The starting design is a 65-residue minibinder that lays its second and third helices across the strands and neighbouring loops of its target, hemolysin-coregulated protein.

Target sequence: MQANTYLKYGDIKGETTAKDYEGMITLLSVDWGVGREITSFTGTAQDREASSTRLHDMTITKLQDKASTYLFKEATIGKGTDIQFYVTRQGDKVEEILKLELTDAMIANFNVVVNDDRPTETITISYTEMVMTVTPTDDDNNLEPKVVWGYSGVTGQKK

Starting binder: DFRAYARAALRIARDQIRSPDEYQRLFNQLLGAFLNGLRDFDDEDFDEFRRAAPELQRLFRRFAQ

Structure prediction before any mutation:
Amino acid sequence: MQANTYLKYGDIKGETTAKDYEGMITLLSVDWGVGREITSFTGTAQDREASSTRLHDMTITKLQDKASTYLFKEATIGKGTDIQFYVTRQGDKVEEILKLELTDAMIANFNVVVNDDRPTETITISYTEMVMTVTPTDDDNNLEPKVVWGYSGVTGQKK
Amino acid sequence: DFRAYARAALRIARDQIRSPDEYQRLFNQLLGAFLNGLRDFDDEDFDEFRRAAPELQRLFRRFAQ
Repeated sequence: MQANTYLKYGDIKGETTAKDYEGMITLLSVDWGVGREITSFTGTAQDREASSTRLHDMTITKLQDKASTYLFKEATIGKGTDIQFYVTRQGDKVEEILKLELTDAMIANFNVVVNDDRPTETITISYTEMVMTVTPTDDDNNLEPKVVWGYSGVTGQKK
Repeated sequence: DFRAYARAALRIARDQIRSPDEYQRLFNQLLGAFLNGLRDFDDEDFDEFRRAAPELQRLFRRFAQ
């Protein structure tokens, strides 16, 4: 596996030791998709366009770590917080490929599979906005052309 | 193969798309394919994503203007 995936969940501390990502939560996988929501009572073109693309919840998997107890607490009594998700690649240096910023994130589901090995946790996260930042491909990519794409699930408008 | 997927998405975006919603769906599908496939990617898959996402955004902006 050539990618590392890290989650910053508010002030909750994980066990990541990678430079620039220390104390974040290391993830095993991220599943994300998109669907269309078409509501039958909102037959106007504007309402249908506003609801034609909805943000899917993000589903992550992770091994149980010191963040697990605090994430479980968030799933029960949490009020929402802003979180950040990072995809990095190890080249000559650590490269940040993708940053996702999720607004007002709440844990919708928290499942644990326990066996003889370290438990695996599957967590579904809802949010109201997503801003994606893609870092350029060039080896000397210190410069400005980052791609920023935002989306709001509340308004259905591109940010 | 993610690279083939990304190239097909760009071809569709250039040749067939007629609305902002269609660009958004293609971009979201590309993002989903990228995130879901991370474990199996080589360097070219990452480079292809980093090229395709900006191009889709550029096409979307041109259409929306």

All structures and binding outcomes here come from computer models, and none is measured. Each step changes the parent sequence, meaning the best binder so far.

## Step 1: Positions 51 and 60

Is a gain, a loss or no change predicted from Arg51 to Glu with Phe60 to Gln?

Result: A large loss. In the parent, Phe60 rests against target Trp149 and Lys158, while Arg51 only grazes target Thr137. Losing the aromatic packing may hurt, but the variant cannot be placed reliably, and neither change is tested alone.

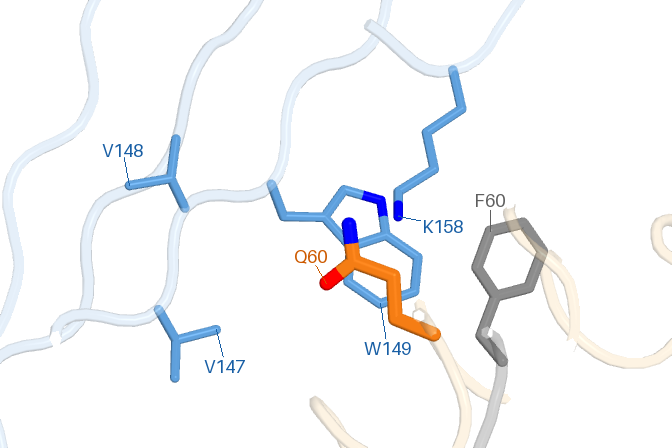
Phe60 to Gln is overlaid on the parent pose, with the old side chain gray, the new one orange and target residues, including Trp149 and Lys158, blue. These views use one predicted model apiece and draw its polar contacts as dashes; some don't hold up in repeat predictions, and the text doesn't count them.

## Step 2: Position 24

Does Gln24 to Trp damage the modelled interface?

Result: Yes, predicted binding suffers greatly. Binder Gln24 hydrogen-bonds to target Trp149 and lies against both it and Tyr151. Tryptophan's double ring may be too bulky here, though there is no dependable pose to confirm that.

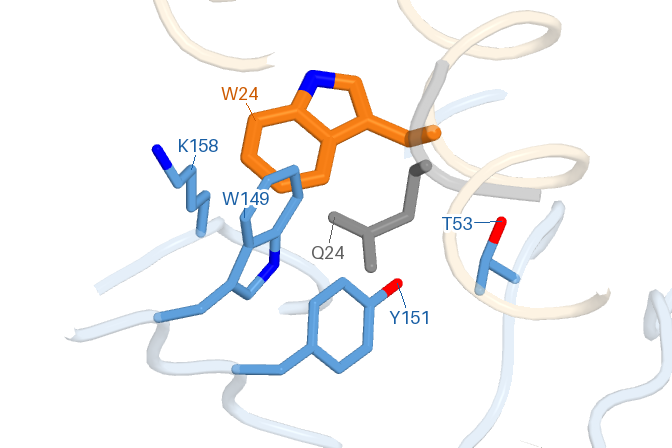
Gln24 to Trp is overlaid on the parent pose near target Trp149 and Tyr151.

## Step 3: Positions 43 and 47

With Asp43 to Asn and Asp47 to Glu, is the binder expected to hold on more firmly?

Result: No, far less firmly. Both binder aspartates form salt bridges with target Arg89. Asparagine removes a charge and glutamate moves one outward, so either could upset the pairing. The variant's own contacts are uncertain.

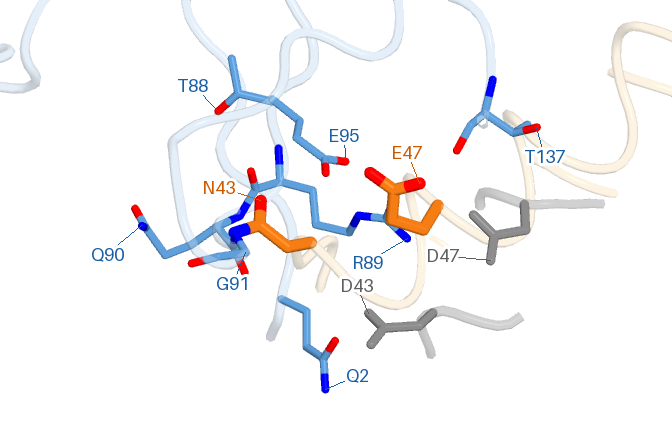
Asp43 to Asn and Asp47 to Glu are overlaid on the parent pose around target Arg89.

## Step 4: Position 57

Does Gln57 to Arg improve or worsen predicted binding?

Result: It worsens it sharply. Binder Gln57 sits against target Val147 and Trp149 and hydrogen-bonds to the Val148 backbone. The variant finds no convincing pose, perhaps because a longer, charged side chain fits poorly along this strand.

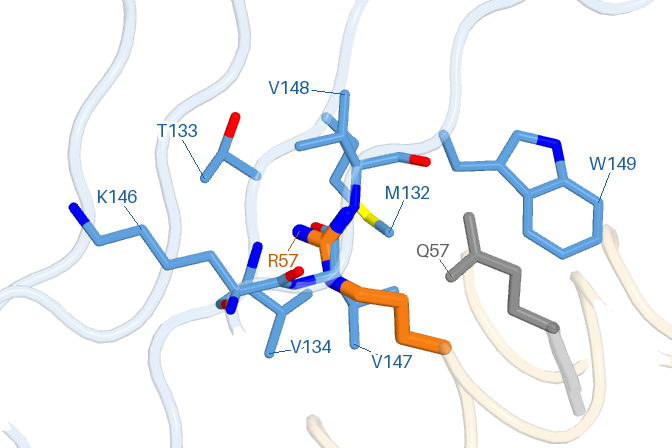
Gln57 to Arg is overlaid on the parent pose beside target Val147, Val148 and Trp149.

## Step 5: Positions 47 and 61

Is the variant with Asp47 to Phe and Arg61 to Glu predicted to hold on as well as before?

Result: No, much less well. Phenylalanine cannot keep Asp47's salt bridge to target Arg89, whereas binder Arg61 has no lasting target contact to lose. The bridge is the likelier cause, but paired changes and an unsettled pose leave that open.

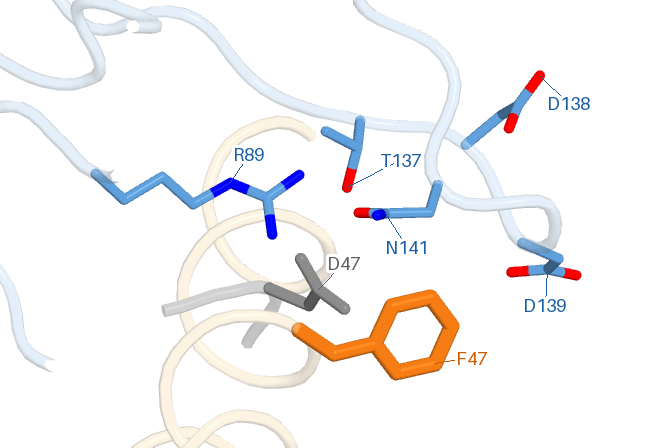
Asp47 to Phe is shown with target Arg89 and Thr137.

## Step 6: Position 24

Does Gln24 to Phe give better predicted affinity than the parent sequence has?

Result: No, about equal, so the parent stays. The new ring keeps the contact with target Tyr151 but gives up the hydrogen bond and packing with Trp149. That bond thus seems dispensable, suggesting that tryptophan's trouble is size or shape.

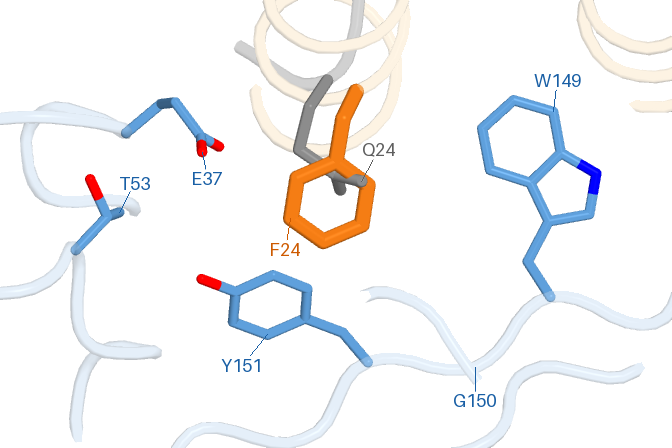
Gln24 to Phe is shown with target Trp149 and Tyr151.

## Step 7: Position 46

Does Phe46 to Ile bring a computed gain, a loss or no change?

Result: A gain, and Ile46 joins the parent sequence. Isoleucine keeps phenylalanine's contacts with target Arg89 and Ile97 but leaves Ala3, which binder Leu38 now reaches. A smaller hydrophobic side chain may let the helices settle more comfortably.

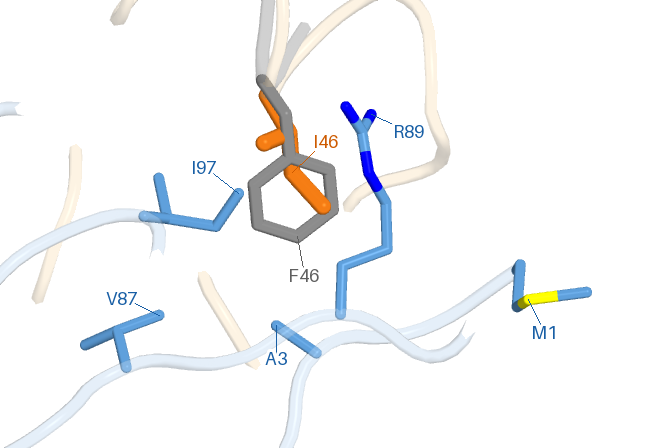
Phe46 to Ile is shown with target Ala3, Arg89 and Ile97.

## Step 8: Position 50

Does Arg50 to Asn harm the interface?

Result: Yes, predicted binding suffers badly. Binder Arg50 forms a salt bridge with target Glu95, lies along Ile97 and Thr137, and hydrogen-bonds to the backbone of Thr135 and Pro136. Short, neutral asparagine probably cannot span these partners, and no reliable pose emerges.

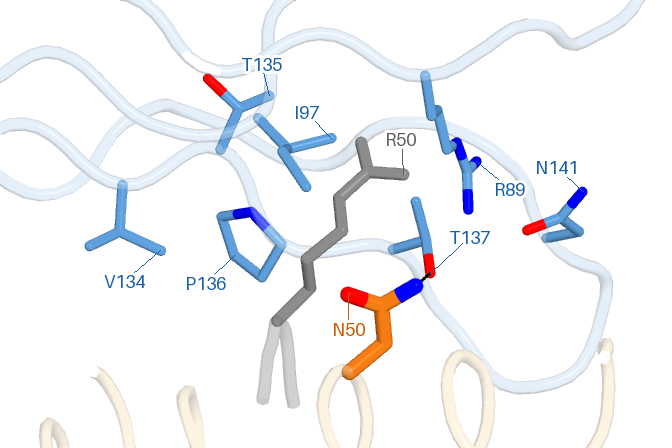
Arg50 to Asn is shown with target Ile97, Thr135, Pro136 and Thr137.

## Step 9: Positions 28 and 36

With Asn28 to Leu and Asn36 to Phe, would the modelled binder grip more firmly?

Result: No, far less firmly. Binder Asn28 touches target Trp32, and binder Asn36 hydrogen-bonds to that residue's backbone. Phenylalanine could leave the backbone group without a partner, but the variant's placement is doubtful and either change may contribute.

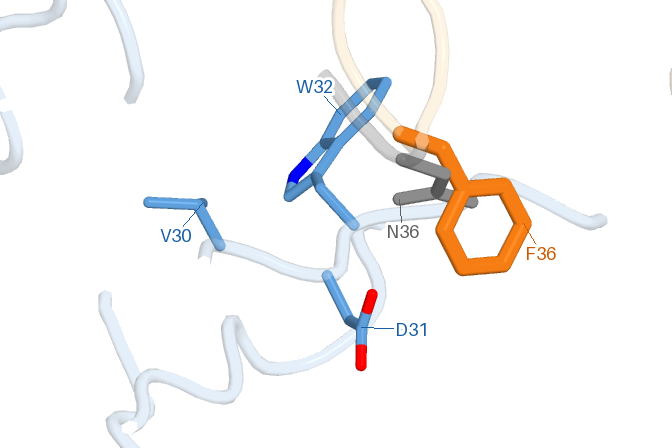
Asn36 to Phe is overlaid on the parent pose near target Val30, Asp31 and Trp32.

## Step 10: Positions 34 and 57

Do Phe34 to Val and Gln57 to Tyr improve or worsen computed binding?

Result: They worsen it greatly. Valine may fall short of target Leu98, which Phe34 touches, and tyrosine may forfeit Gln57's hydrogen bond to the target Val148 backbone. Without a trustworthy pose, both explanations remain tentative.

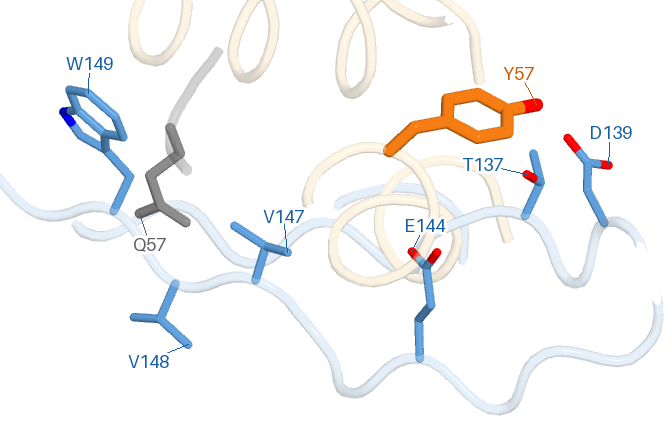
Gln57 to Tyr is overlaid on the parent pose beside target Val147, Val148 and Trp149.

## Step 11: Position 51

Is the Arg51 to Leu variant expected to hold on as well as its parent?

Result: No, much less well. Binder Arg51 merely brushes target Thr137, and the variant has no clear pose, so contacts do not explain the loss. It does caution against blaming step 1 on position 60 alone.

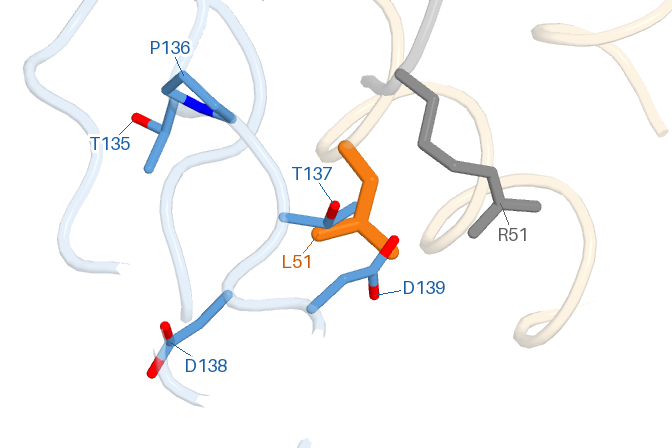
Arg51 to Leu is overlaid on the parent pose near target Thr137, Asp138 and Asp139.

## Step 12: Position 43

Does Asp43 to Tyr give better predicted affinity than the parent sequence has?

Result: No, far poorer. Binder Asp43 touches target Met1 and holds target Arg89 through a salt bridge and a backbone hydrogen bond. Bulky, neutral tyrosine cannot form that bridge, which may be why the variant has no dependable placement.

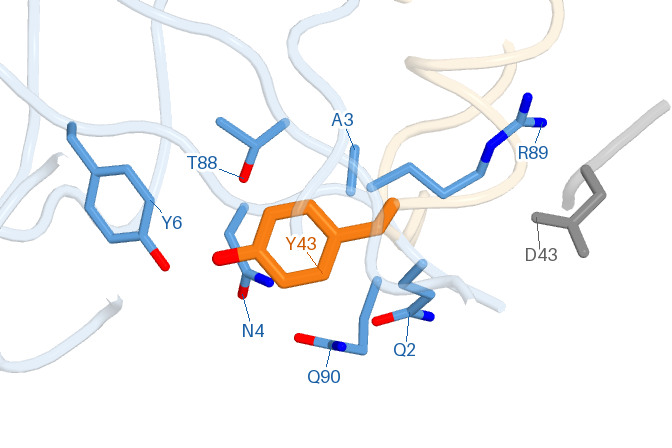
Asp43 to Tyr is overlaid on the parent pose near target Gln2 and Arg89.

## Step 13: Position 28

Is the prediction for Asn28 to Phe a gain, a loss or no change?

Result: A gain, and Phe28 is carried forward. Where asparagine touches only target Trp32, phenylalanine also reaches Val34, Leu55, Trp149 and Tyr151, apparently filling a hydrophobic hollow. Binder Arg25 gains contact with target Thr53 and Arg36, despite the latter's like charge. Hydrophobicity at position 28 therefore seems unlikely to explain step 9.

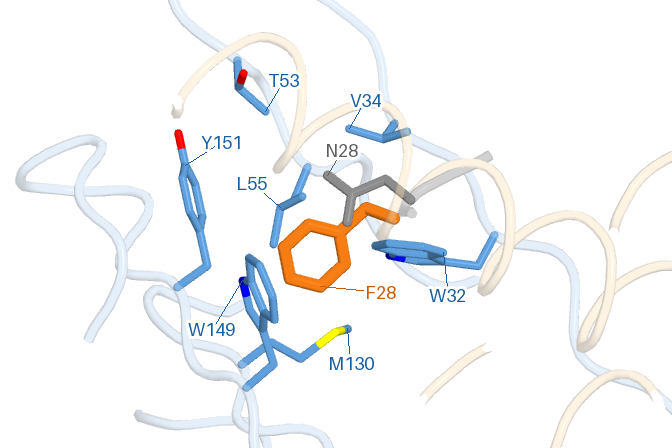
Asn28 to Phe is shown with target Trp32, Val34, Leu55, Trp149 and Tyr151.

## Step 14: Positions 23 and 41

Do Tyr23 to Phe and Phe41 to Leu damage the interface?

Result: No, predicted binding benefits, and both are kept. Binder Tyr23 has no consistent target contact, whereas Phe23 meets target Trp149. Position 41, in a binder loop, skims target Gln2 either way. Elsewhere, packing is gained at target Leu98 and Val147 and lost at Ala3 and Ser29. The new aromatic contact is a plausible cause, though neither change is isolated.

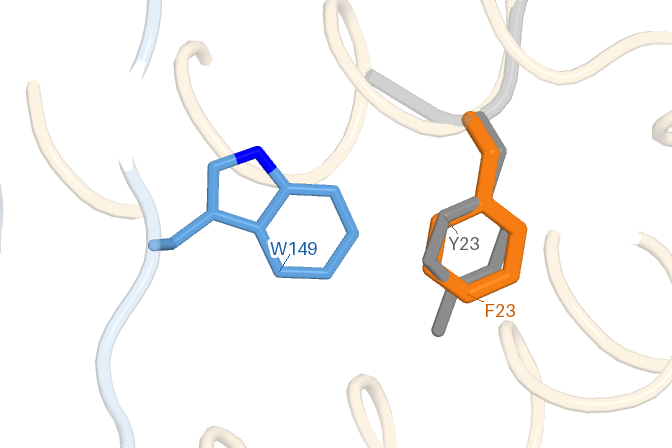
Tyr23 to Phe is shown with target Trp149.

## Step 15: Position 54

With Pro54 to Val, would the binder be expected to hold on more firmly?

Result: No, about as firmly as before, so Pro54 stays. Both small, nonpolar side chains rest on target Pro136 and Val147, and the contact shifts elsewhere appear to balance out.

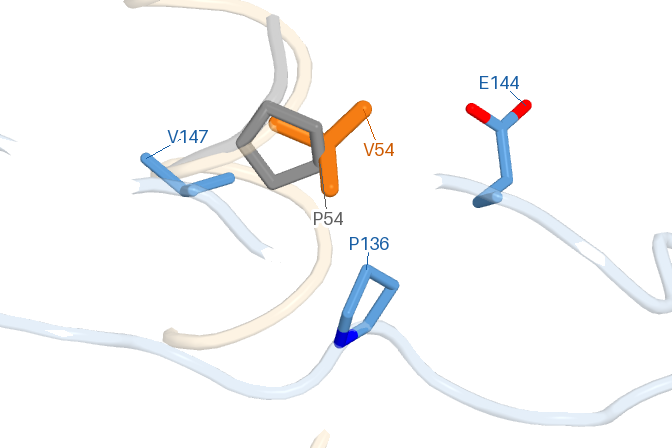
Pro54 to Val is shown with target Pro136 and Val147.

## Step 16: Positions 22 and 50

Do Glu22 to Asp and Arg50 to Leu improve or worsen predicted binding?

Result: They worsen it, and neither is kept. Binder position 22 makes no stable target contact in either form. Leu50 still touches target Ile97 but loses arginine's Glu95 salt bridge, backbone hydrogen bonds and loop packing. Binder Asp43 also loses its backbone hydrogen bond to target Arg89. Together with step 8, this points to position 50 as the likelier cause.

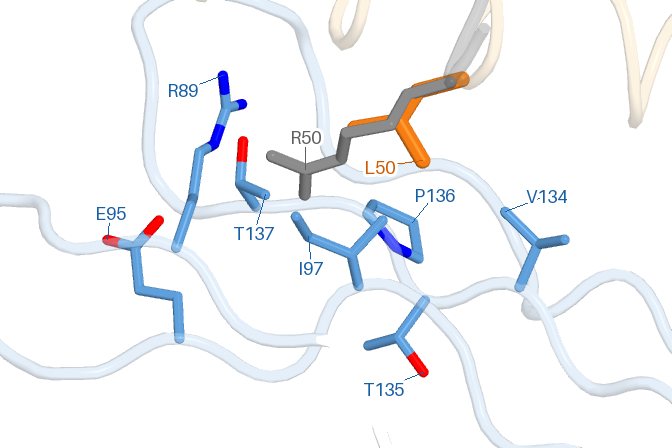
Arg50 to Leu is shown with target Glu95, Ile97, Thr135 and Pro136.

## What does this target want from a binder?

The best design carries Tyr23 to Phe, Asn28 to Phe, Phe41 to Leu and Phe46 to Ile. It is predicted to bind far better than the start, with a confidently modelled interface.

Final binder: DFRAYARAALRIARDQIRSPDEFQRLFFQLLGAFLNGLRDLDDEDIDEFRRAAPELQRLFRRFAQ

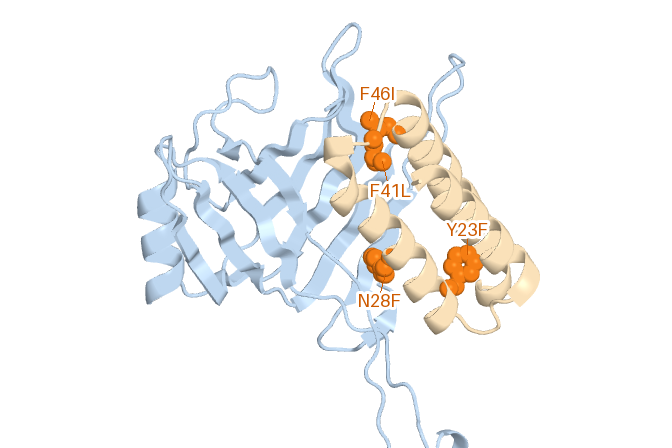
The final complex shows the target in pale blue, the binder in pale orange and the changed side chains as orange spheres.

The predictions favor a hydrophobic centre. Binder Phe27, Phe28, Leu31, Phe34 and Leu35 cover the target surface around Trp32, Leu98, Met132 and Trp149, with binder Phe23 and Phe60 also meeting Trp149. Phenylalanine is preferred over asparagine at position 28, and isoleucine over phenylalanine at 46.

Around that centre, they favor keeping the binder's polar partners: Asp43 and Asp47 for target Arg89, Arg50 for target Glu95 and the nearby backbone, Gln57 for the target Val148 backbone and, less certainly, Asn36 for the target Trp32 backbone.

They tolerate phenylalanine at binder position 24 and valine at 54. They argue against tryptophan at 24, tyrosine at 43, shorter neutral residues at 50, larger ones at 57, and replacing Arg51, however slight its contact looks.